Design review of a minibinder against a Chitinophaga N-acetyltransferase

The target was an N-acetyltransferase from Chitinophaga, or possibly one domain of it.

Target sequence: METITVKFVVAADSVIADIARLGRAIVLEKYAGLAQAAVLEHYITTHFNEKTLTDSINNFSNQWLVAYAGEEAVGFARLSAKGKRPPVLHDKRSMGITAFFMLRAYADQVALLEKCIGLGNQYDAIWLAEHAESPAIGLLERYGFKKAEVAEQRADDLPLPFVYLVKA

The site comprised a strand and loop around Phe8 and Val10, a loop around Phe60, and a helix bearing Lys115, Gly118 and Leu119. The binder was a helical protein of 65 residues.

Starting binder: VEDARRRRASREDAEDQIRSVLGNPSFSREEIIEFFGSLLRRARDDEDLRRFIEGEQADFLARFA

A model of the two together, with the target as the first chain:
């Protein structure tokens, strides 16, 4: 069993290619059968292209992490203390895990989640949005996250029910 | 005017990220070194920000001299 290593991202071509590959693979793993293929393809090409990823990594409001099994990238996360957040947290300093993607084969590997939680420890709360029927919710609850309000749908979001989870 | 506003926002974000990483005992010395490297790369075209990050990095490394 290979140890999962978590690294802070630099904007190198190979790292961006890995995140794009993972974003496509994981969206399809999680949401095939729950949304139409054309909707998933549009979502993938909108969010996981080289320009969008490069701009996001270079944006200092974001912190990116990549998880590796040996030399293979198997997951990634993006965190931000700015932008849209759950209404219940509007008056609090909070850290959002604004993307959390792990390949299904590695979904039980907690190293990336634990690093994300650690990055948020100095804030009043940590939050993320997750598909309401995701099997990941049980793991998140074991780490102290609790379900909060339903996340609002946006034009660039998947047309699926998402809920906020908050760890205070 | 827009560049100055962007640079102030980036400085605030970097300060927050540094506090977040340095204040968490679960990060190893090697992980923190990698963190500072990633910050400096991301700040490559903002000399004032790079200087600030380099100062924070030097303070961190001095703790282990």
């Amino acid at each position: 069993m290979e140890t999962i290593t978590v690294k802070f991202v630099v904007a190198a071509d190979s790292v961006i290619a890995d995140i794009a590959r993972l974003g496509r693979a994981i969206v399809l793993e999680k949401y095939a059968g729950l949304a139409q293929a054309a909707v998933l393809e549009h979502y993938i090409t909108t969010h996981f292209n080289e320009k969008t990823l490069t701009d996001s990594i270079n944006n200092f409001s974001n912190q990116w992490l990549v998880a590796y099994a040996g030399e293979e990238a198997v997951g990634f996360a993006r965190l931000s203390a700015k932008g849209k957040r759950p209404p219940v947290l509007h008056d609090k300093r909070s850290m959002g895990i604004t993307a959390f993607f792990m390949l299904r084969a590695y979904a039980d590997q907690v190293a990336l989640l634990e690093k994300c939680i650690g990055l948020g420890n100095q804030y009043d709360a940590i939050w993320l949005a997750e598909h309401a029927e995701s099997p990941a919710i049980g793991l998140l609850e074991r780490y102290g996250f609790k379900k909060a309000e339903v996340a609002e749908q946006r034009a660039d979001d998947l047309p699926l029910p998402f809920v906020y989870l908050v760890k205070a | 005017v827009e560049d100055a506003r962007r640079r102030r926002a980036s400085r605030e974000d970097a300060e927050d990220q540094i506090r977040s990483v340095l204040g968490n005992p679960s990060f190893s010395r090697e992980e923190i070194i990698e963190f500072f490297g990633s910050l400096l790369r991301r700040a490559r075209d903002d000399e004032d920000l790079r200087r600030f990050i380099e100062g924070e990095q030097a303070d961190f490394l001095a703790r282990f001299a």

All structures and binding changes here were computed predictions, not measurements. Each round mutated the parent, meaning the best binder up to that point.

The first variant, with glutamine in place of Arg44, showed essentially unchanged predicted binding. Neither side chain made steady contact with the target from this binder loop, which probably explained why the charge was dispensable. The parent was kept.

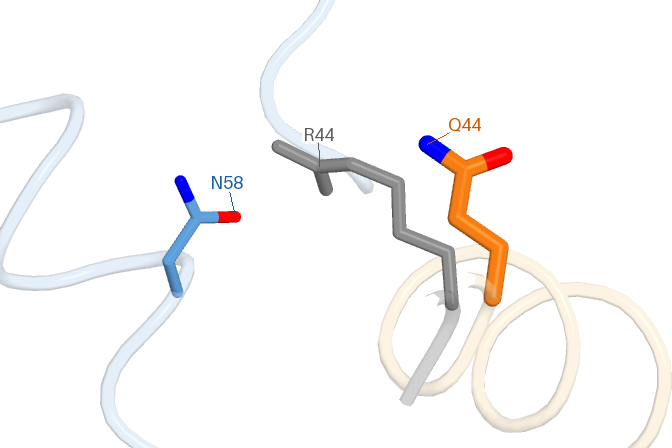
Glutamine in place of Arg44 near target Asn58, with the old side chain gray, the new one orange and the target blue. In every panel, a dashed line is a polar contact in that particular model; the text follows the consensus of the predictions, so the two can differ.

For methionine in place of Ser38, predicted binding held steady. The serine, on the binder's second helix, only grazed target Phe8, Val9 and Val10, whereas methionine packed against them. Elsewhere, binder Asp16 gained a salt bridge to target Arg93, and binder Gln17 lost a hydrogen bond to the target's Asn62 backbone. The extra packing brought no net benefit, and serine stayed.

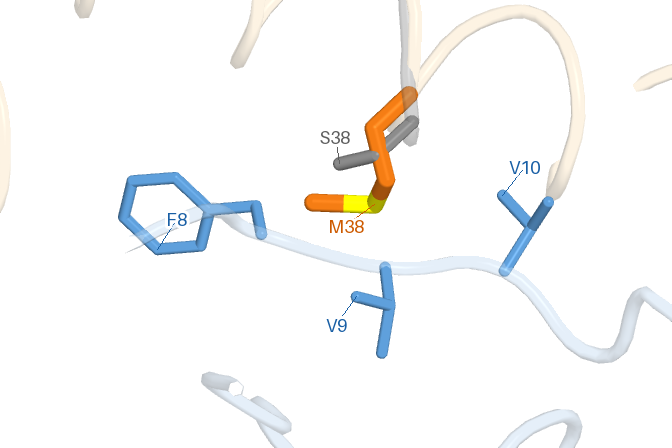
Methionine in place of Ser38, beside target Phe8, Val9 and Val10.

Leucine in place of Phe27, arginine in place of Glu31, threonine in place of Ser38 and methionine in place of Arg44 together strongly disfavored predicted binding. The variant could not be placed reliably on the target and was dropped. Binder Phe27 had rested against target Phe8, Lys115 and Leu119, and Glu31 had formed a salt bridge with that lysine. Shrinking the ring and reversing the charge were both plausible causes, but neither was isolated.

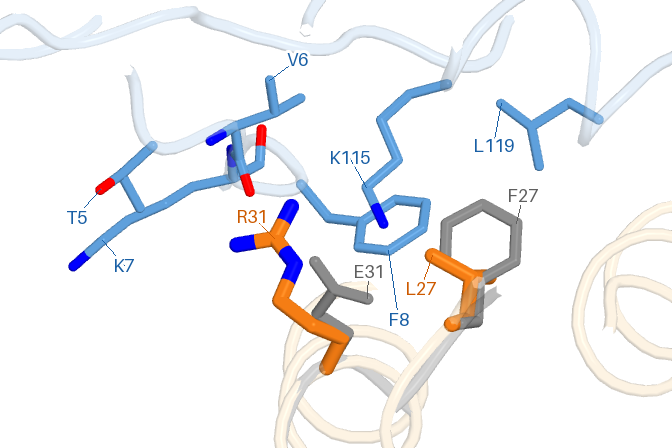
Leucine in place of Phe27 and arginine in place of Glu31, overlaid on the parent's pose near target Phe8, Lys115 and Leu119.

Serine in place of Val21 was expected to lower affinity. Valine, on the binder's first helix, packed against target Phe8, while serine merely brushed target Leu119. Binder Ser10 and Ala43 also lost their contacts with target Phe60. A small polar group probably covered this hydrophobic surface poorly, and valine was retained.

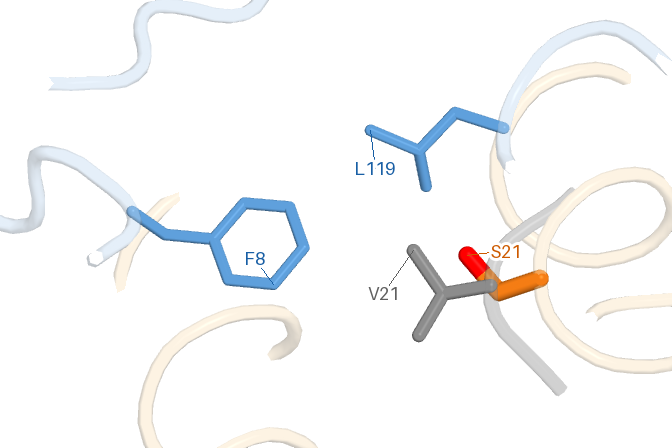
Serine in place of Val21, with target Phe8 and Leu119.

With asparagine in place of both Asp13 and Ser38, leucine in place of Phe27 and arginine in place of Leu49, the binder was expected to bind less tightly. Asn13 still hydrogen-bonded to target Ser61 but lacked the aspartate's salt bridge to target Lys82, which binder Asp16 took up. Leu27 no longer reached target Leu119. Asn38 bonded to the target's Phe8 backbone, and Arg49 still lay against target Phe60. No single mutation could be blamed, and none was kept.

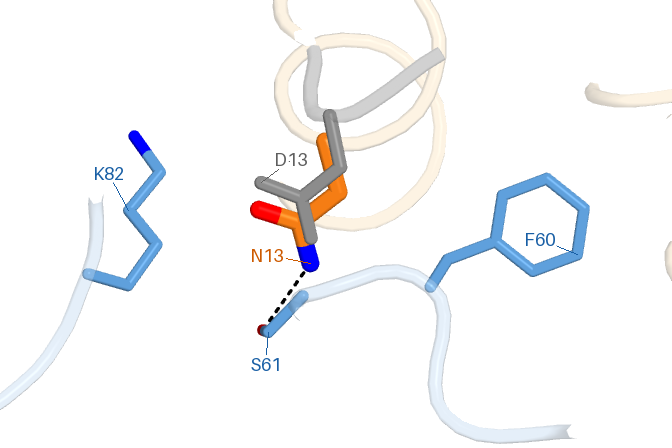
Asparagine in place of Asp13, facing target Phe60, Ser61 and Lys82.

A variant with phenylalanine in place of Asp13, histidine in place of Arg19, tyrosine in place of Val21 and asparagine in place of Gly23 showed far poorer predicted binding. It had no dependable pose and was discarded. All of these positions lay on the first helix. Phenylalanine could not reproduce the aspartate's bonds to target Ser61 and Lys82, and tyrosine may have crowded target Phe8, though the cause remained unresolved.

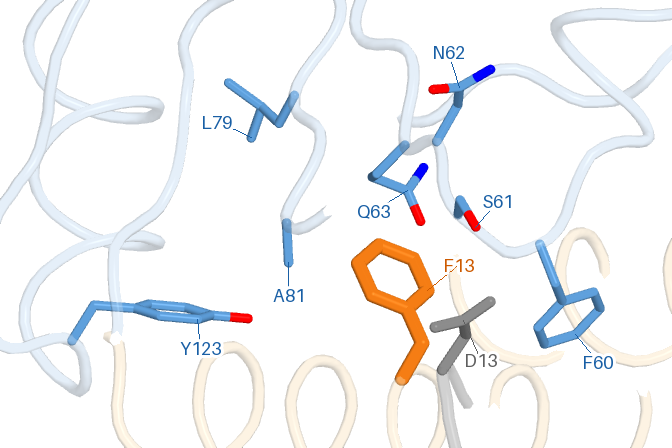
Phenylalanine in place of Asp13, near target Phe60, Ser61, Gln63 and Tyr123.

For isoleucine in place of Asp16, predicted binding was lower. The aspartate sat on the first helix at the fringe of target Arg93 and Tyr123, and isoleucine only skimmed target Gln122 and Tyr123. Binder Arg19 also ceased to sit close to the like-charged Arg93. These contacts did not explain the decline. The parent stood.

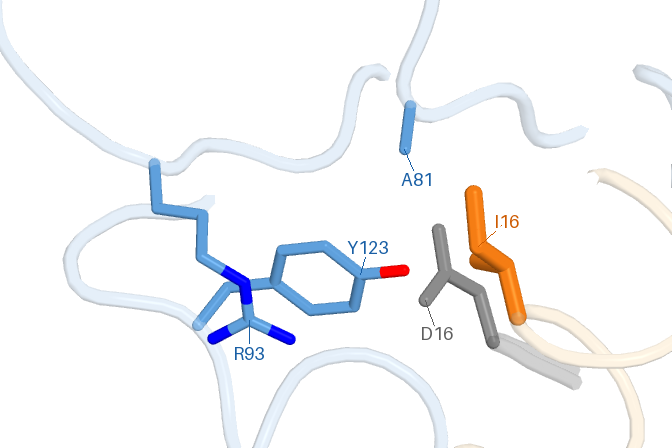
Isoleucine in place of Asp16, near target Arg93 and Tyr123.

Valine in place of Ser38 favored binding in the prediction, and the variant became the new parent. Where serine had made only glancing contact, valine packed against target Phe8 and Val9. Since methionine had also packed here without benefit, hydrophobicity alone seemed insufficient. A short, branched side chain may have fitted the patch with less flexibility to lose.

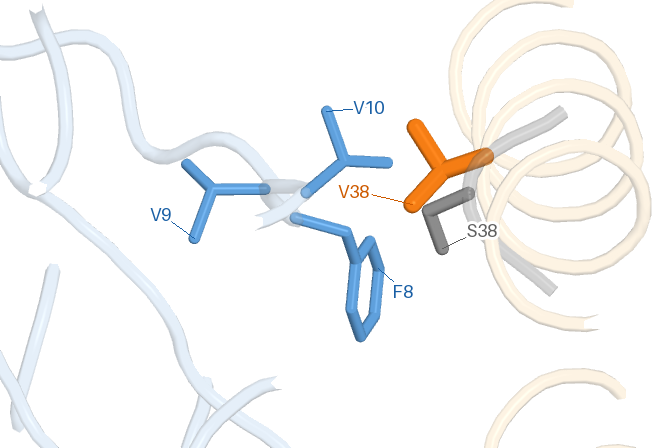
Valine in place of Ser38, against target Phe8, Val9 and Val10.

Tyrosine in place of Arg42 was expected to lower affinity sharply. From the second helix, arginine packed on target Phe60 and hydrogen-bonded to the backbone of target Asn59 and Asn62. Tyrosine bonded instead to the backbone of target Val9 and Ile57, and packed on Val10, Ile57 and Phe60. Binder Ser10 and Ala43 lost touch with Phe60, and binder Glu34 lost a salt bridge to target Lys7. The rigid ring probably suited the loop's carbonyls less well than a flexible, positive side chain, so arginine stayed.

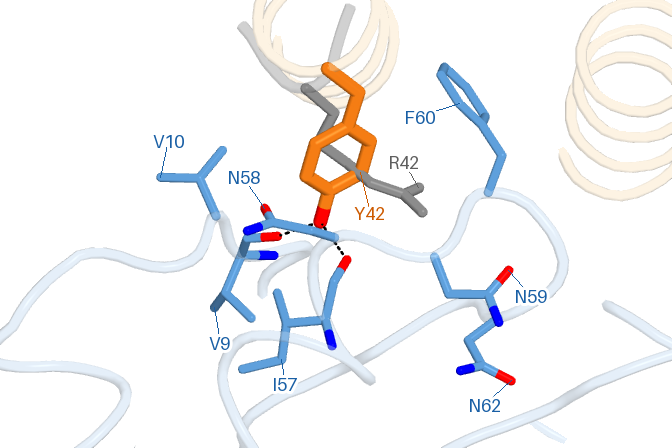
Tyrosine in place of Arg42, among target Val9, Val10, Ile57 and Phe60.

With threonine in place of Asn24, tryptophan in place of Glu31, valine in place of Phe35 and leucine in place of Arg42, the binder was expected to bind much less tightly. No convincing complex emerged, and the parent was kept. The original side chains had met target Gly118, Lys115, Phe8 and the Phe60 loop, respectively, so the mutations disturbed much of the site at once and could not be judged separately.

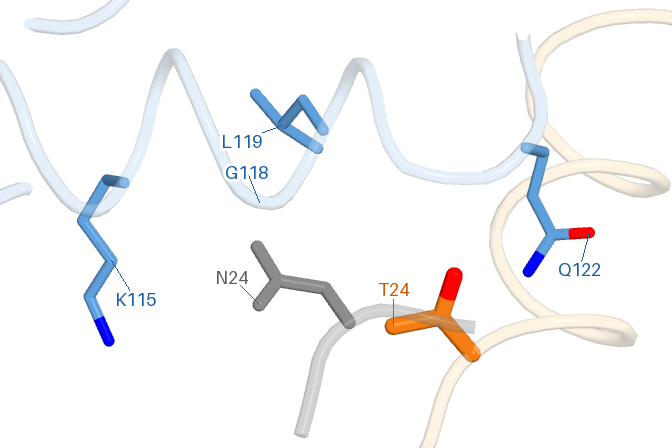
Threonine in place of Asn24, overlaid on the parent's pose near target Lys115, Gly118 and Leu119.

The variant with alanine in place of Gln17 showed about the same predicted binding. This first-helix glutamine had bonded to the target's Phe60 backbone and packed on target Gln63, which alanine scarcely reached. Binder Asp13 and Ser20 also lost hydrogen bonds to the target backbone, but binder Asp16 and Ser20 picked up contacts with target Tyr123, perhaps compensating. The mutation was not adopted.

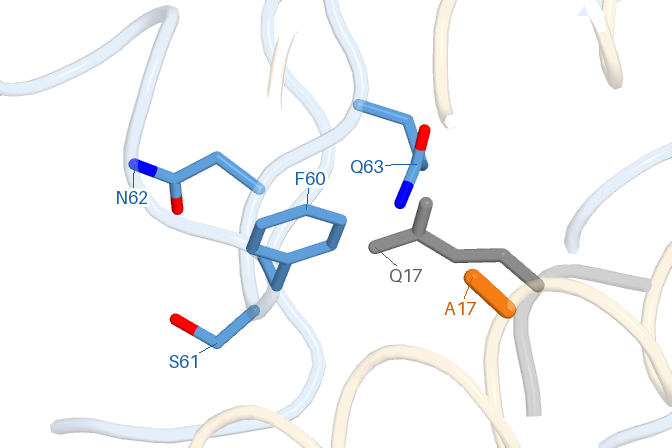
Alanine in place of Gln17, near target Phe60, Asn62 and Gln63.

For valine in place of Gly23, predicted binding was steady. Both residues, at the end of the first helix, lay just within reach of target Gln122. Binder Asp16 and Arg19 gained hydrogen bonds to that glutamine, while binder Val21 and Ala43 slipped off target Phe8 and Phe60, respectively. The shifts may have cancelled out, and glycine remained.

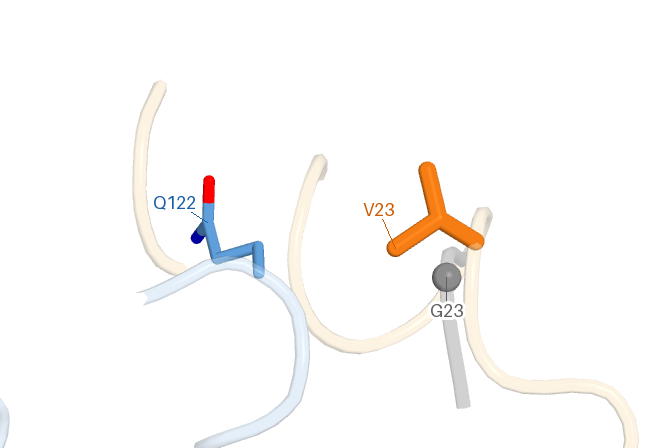
Valine in place of Gly23, beside target Gln122.

Alanine in place of Asn24 favored predicted binding and was carried into the new parent. Both side chains packed on target Gly118 from the loop after the binder's first helix, but with alanine the backbone of binder Gly23 gained a hydrogen bond to target Asn121. Glycine leaves a helix surface exposed, and a methyl group may have let the loop settle against it more comfortably.

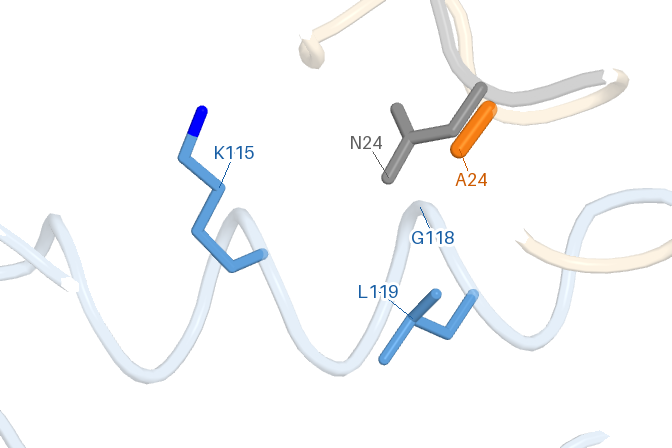
Alanine in place of Asn24, with target Lys115, Gly118 and Leu119.

Tryptophan in place of Ser10, glutamine in place of Asp13, histidine in place of Gln17 and methionine in place of Phe35 were together expected to lower affinity greatly. Much of the contact pattern survived: Trp10 and His17 still met target Phe60, Gln13 still bonded to target Ser61, and Met35 still touched target Phe8. However, the salt bridges from binder position 13 to target Lys82 and from binder Glu34 to target Lys7 disappeared. Those losses may have contributed, without clearly accounting for so large a fall. The set was rejected.

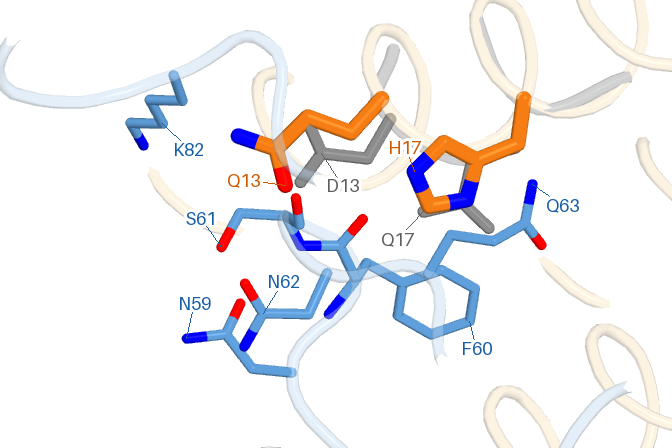
Glutamine in place of Asp13 and histidine in place of Gln17, near target Phe60, Ser61, Gln63 and Lys82.

With arginine in place of Ala9, alanine in place of Gln17, valine in place of Ser26 and proline in place of Glu47, the binder was expected to bind less tightly. In the binder's loop, Val26 kept the backbone bond to target Lys115 and added packing on Lys115 and Gly118. Arg9 and Pro47 made no lasting target contact. Ala17 gave up the glutamine's hydrogen bonds, and binder Asp13 and Arg42 lost theirs to target Ser61 and Asn59. Alanine alone had been tolerated at position 17 in an earlier parent, which pointed toward the other mutations or their combination. None was kept.

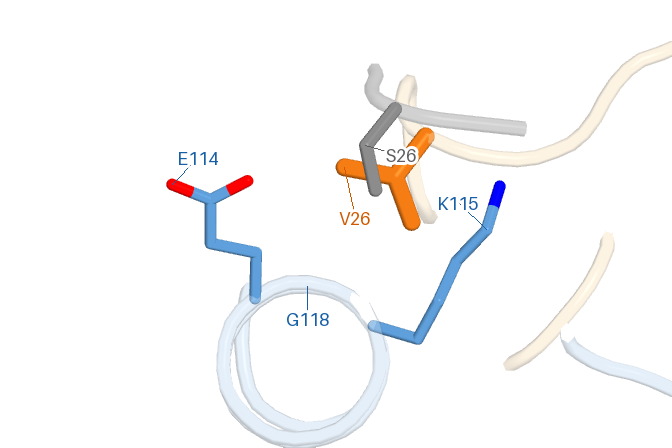
Valine in place of Ser26, beside target Glu114, Lys115 and Gly118.

A variant with asparagine in place of both Ser10 and Glu34, histidine in place of Arg41 and lysine in place of Arg42 showed better predicted binding and became the parent. Asn10 and His41 preserved packing on target Phe60 and Val10, respectively. Asn34 traded the salt bridge with target Lys7 for packing on target Phe8 and a bond to its backbone. Lys42 gave up a backbone bond to target Ile57 but kept those to Asn59 and Asn62, and packed on Asn58 as well as Phe60. Binder Val38 also reached target Val10. The credit belonged to the set as a whole.

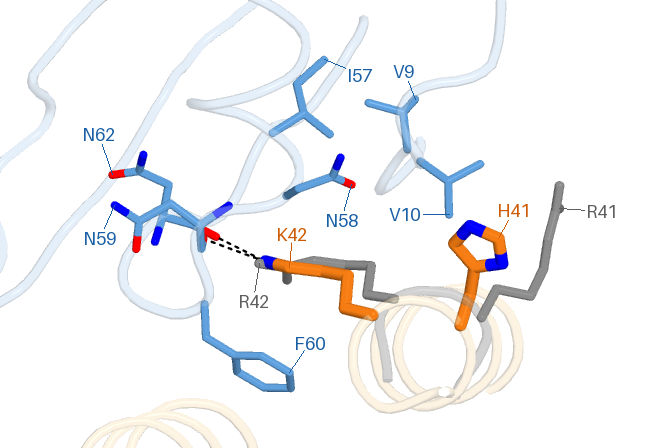
Lysine in place of Arg42 and histidine in place of Arg41, near target Val10, Asn58, Asn59, Phe60 and Asn62.

For aspartate in place of Gly37, predicted binding was essentially level. Neither residue engaged the target from this second-helix position, so the added charge apparently had little to act on. The parent was kept.

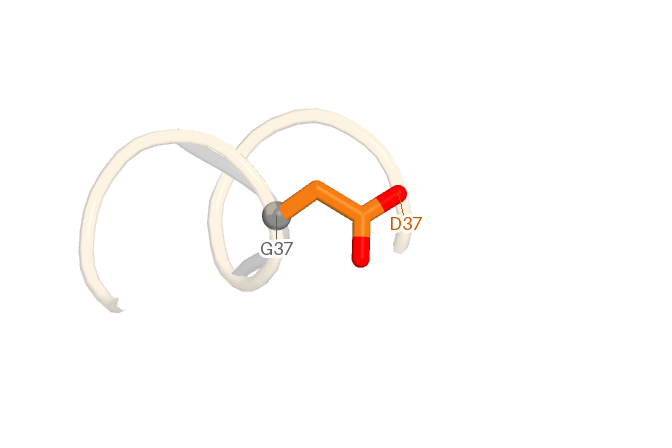
Aspartate in place of Gly37, with no target residue close enough to be drawn.

The best design overall carried Asn10, Ala24, Asn34, Val38, His41 and Lys42. Its predicted binding was far better than that of the start, and its interface was modelled with confidence.

Final binder: VEDARRRRANREDAEDQIRSVLGAPSFSREEIINFFGVLLHKARDDEDLRRFIEGEQADFLARFA

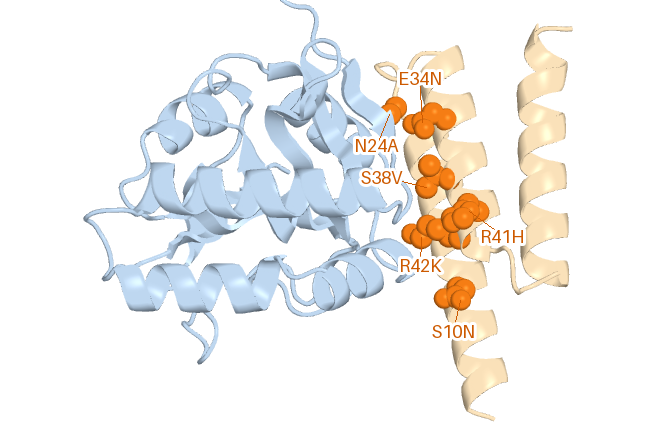
The final complex, with the target pale blue, the binder pale orange and the side chains that differ from the start as orange spheres.

The predictions favored hydrophobic cover for two target phenylalanines. Phe8 was met by binder Val21, Phe27, Phe35 and Val38, and Phe60 by a group including binder Leu39, Ala43 and Leu49. The clearest individual gains came from compact nonpolar side chains: valine at binder position 38, and alanine at position 24 over target Gly118.

Around those patches, the favored designs supplied polar partners. Lysine or arginine at binder position 42 bonded to the backbone of the target's Phe60 loop. Binder Asp13 and Glu31 paired with target Lys82 and Lys115, although neither was mutated alone, and binder Asn34 offered a bond to the target's Phe8 backbone. Binder positions 17, 23, 37 and 44 each tolerated a substitution. The predictions argued against serine at 21, isoleucine at 16 and especially tyrosine at 42, and gave no reason to assume that a larger side chain or extra packing would help by itself.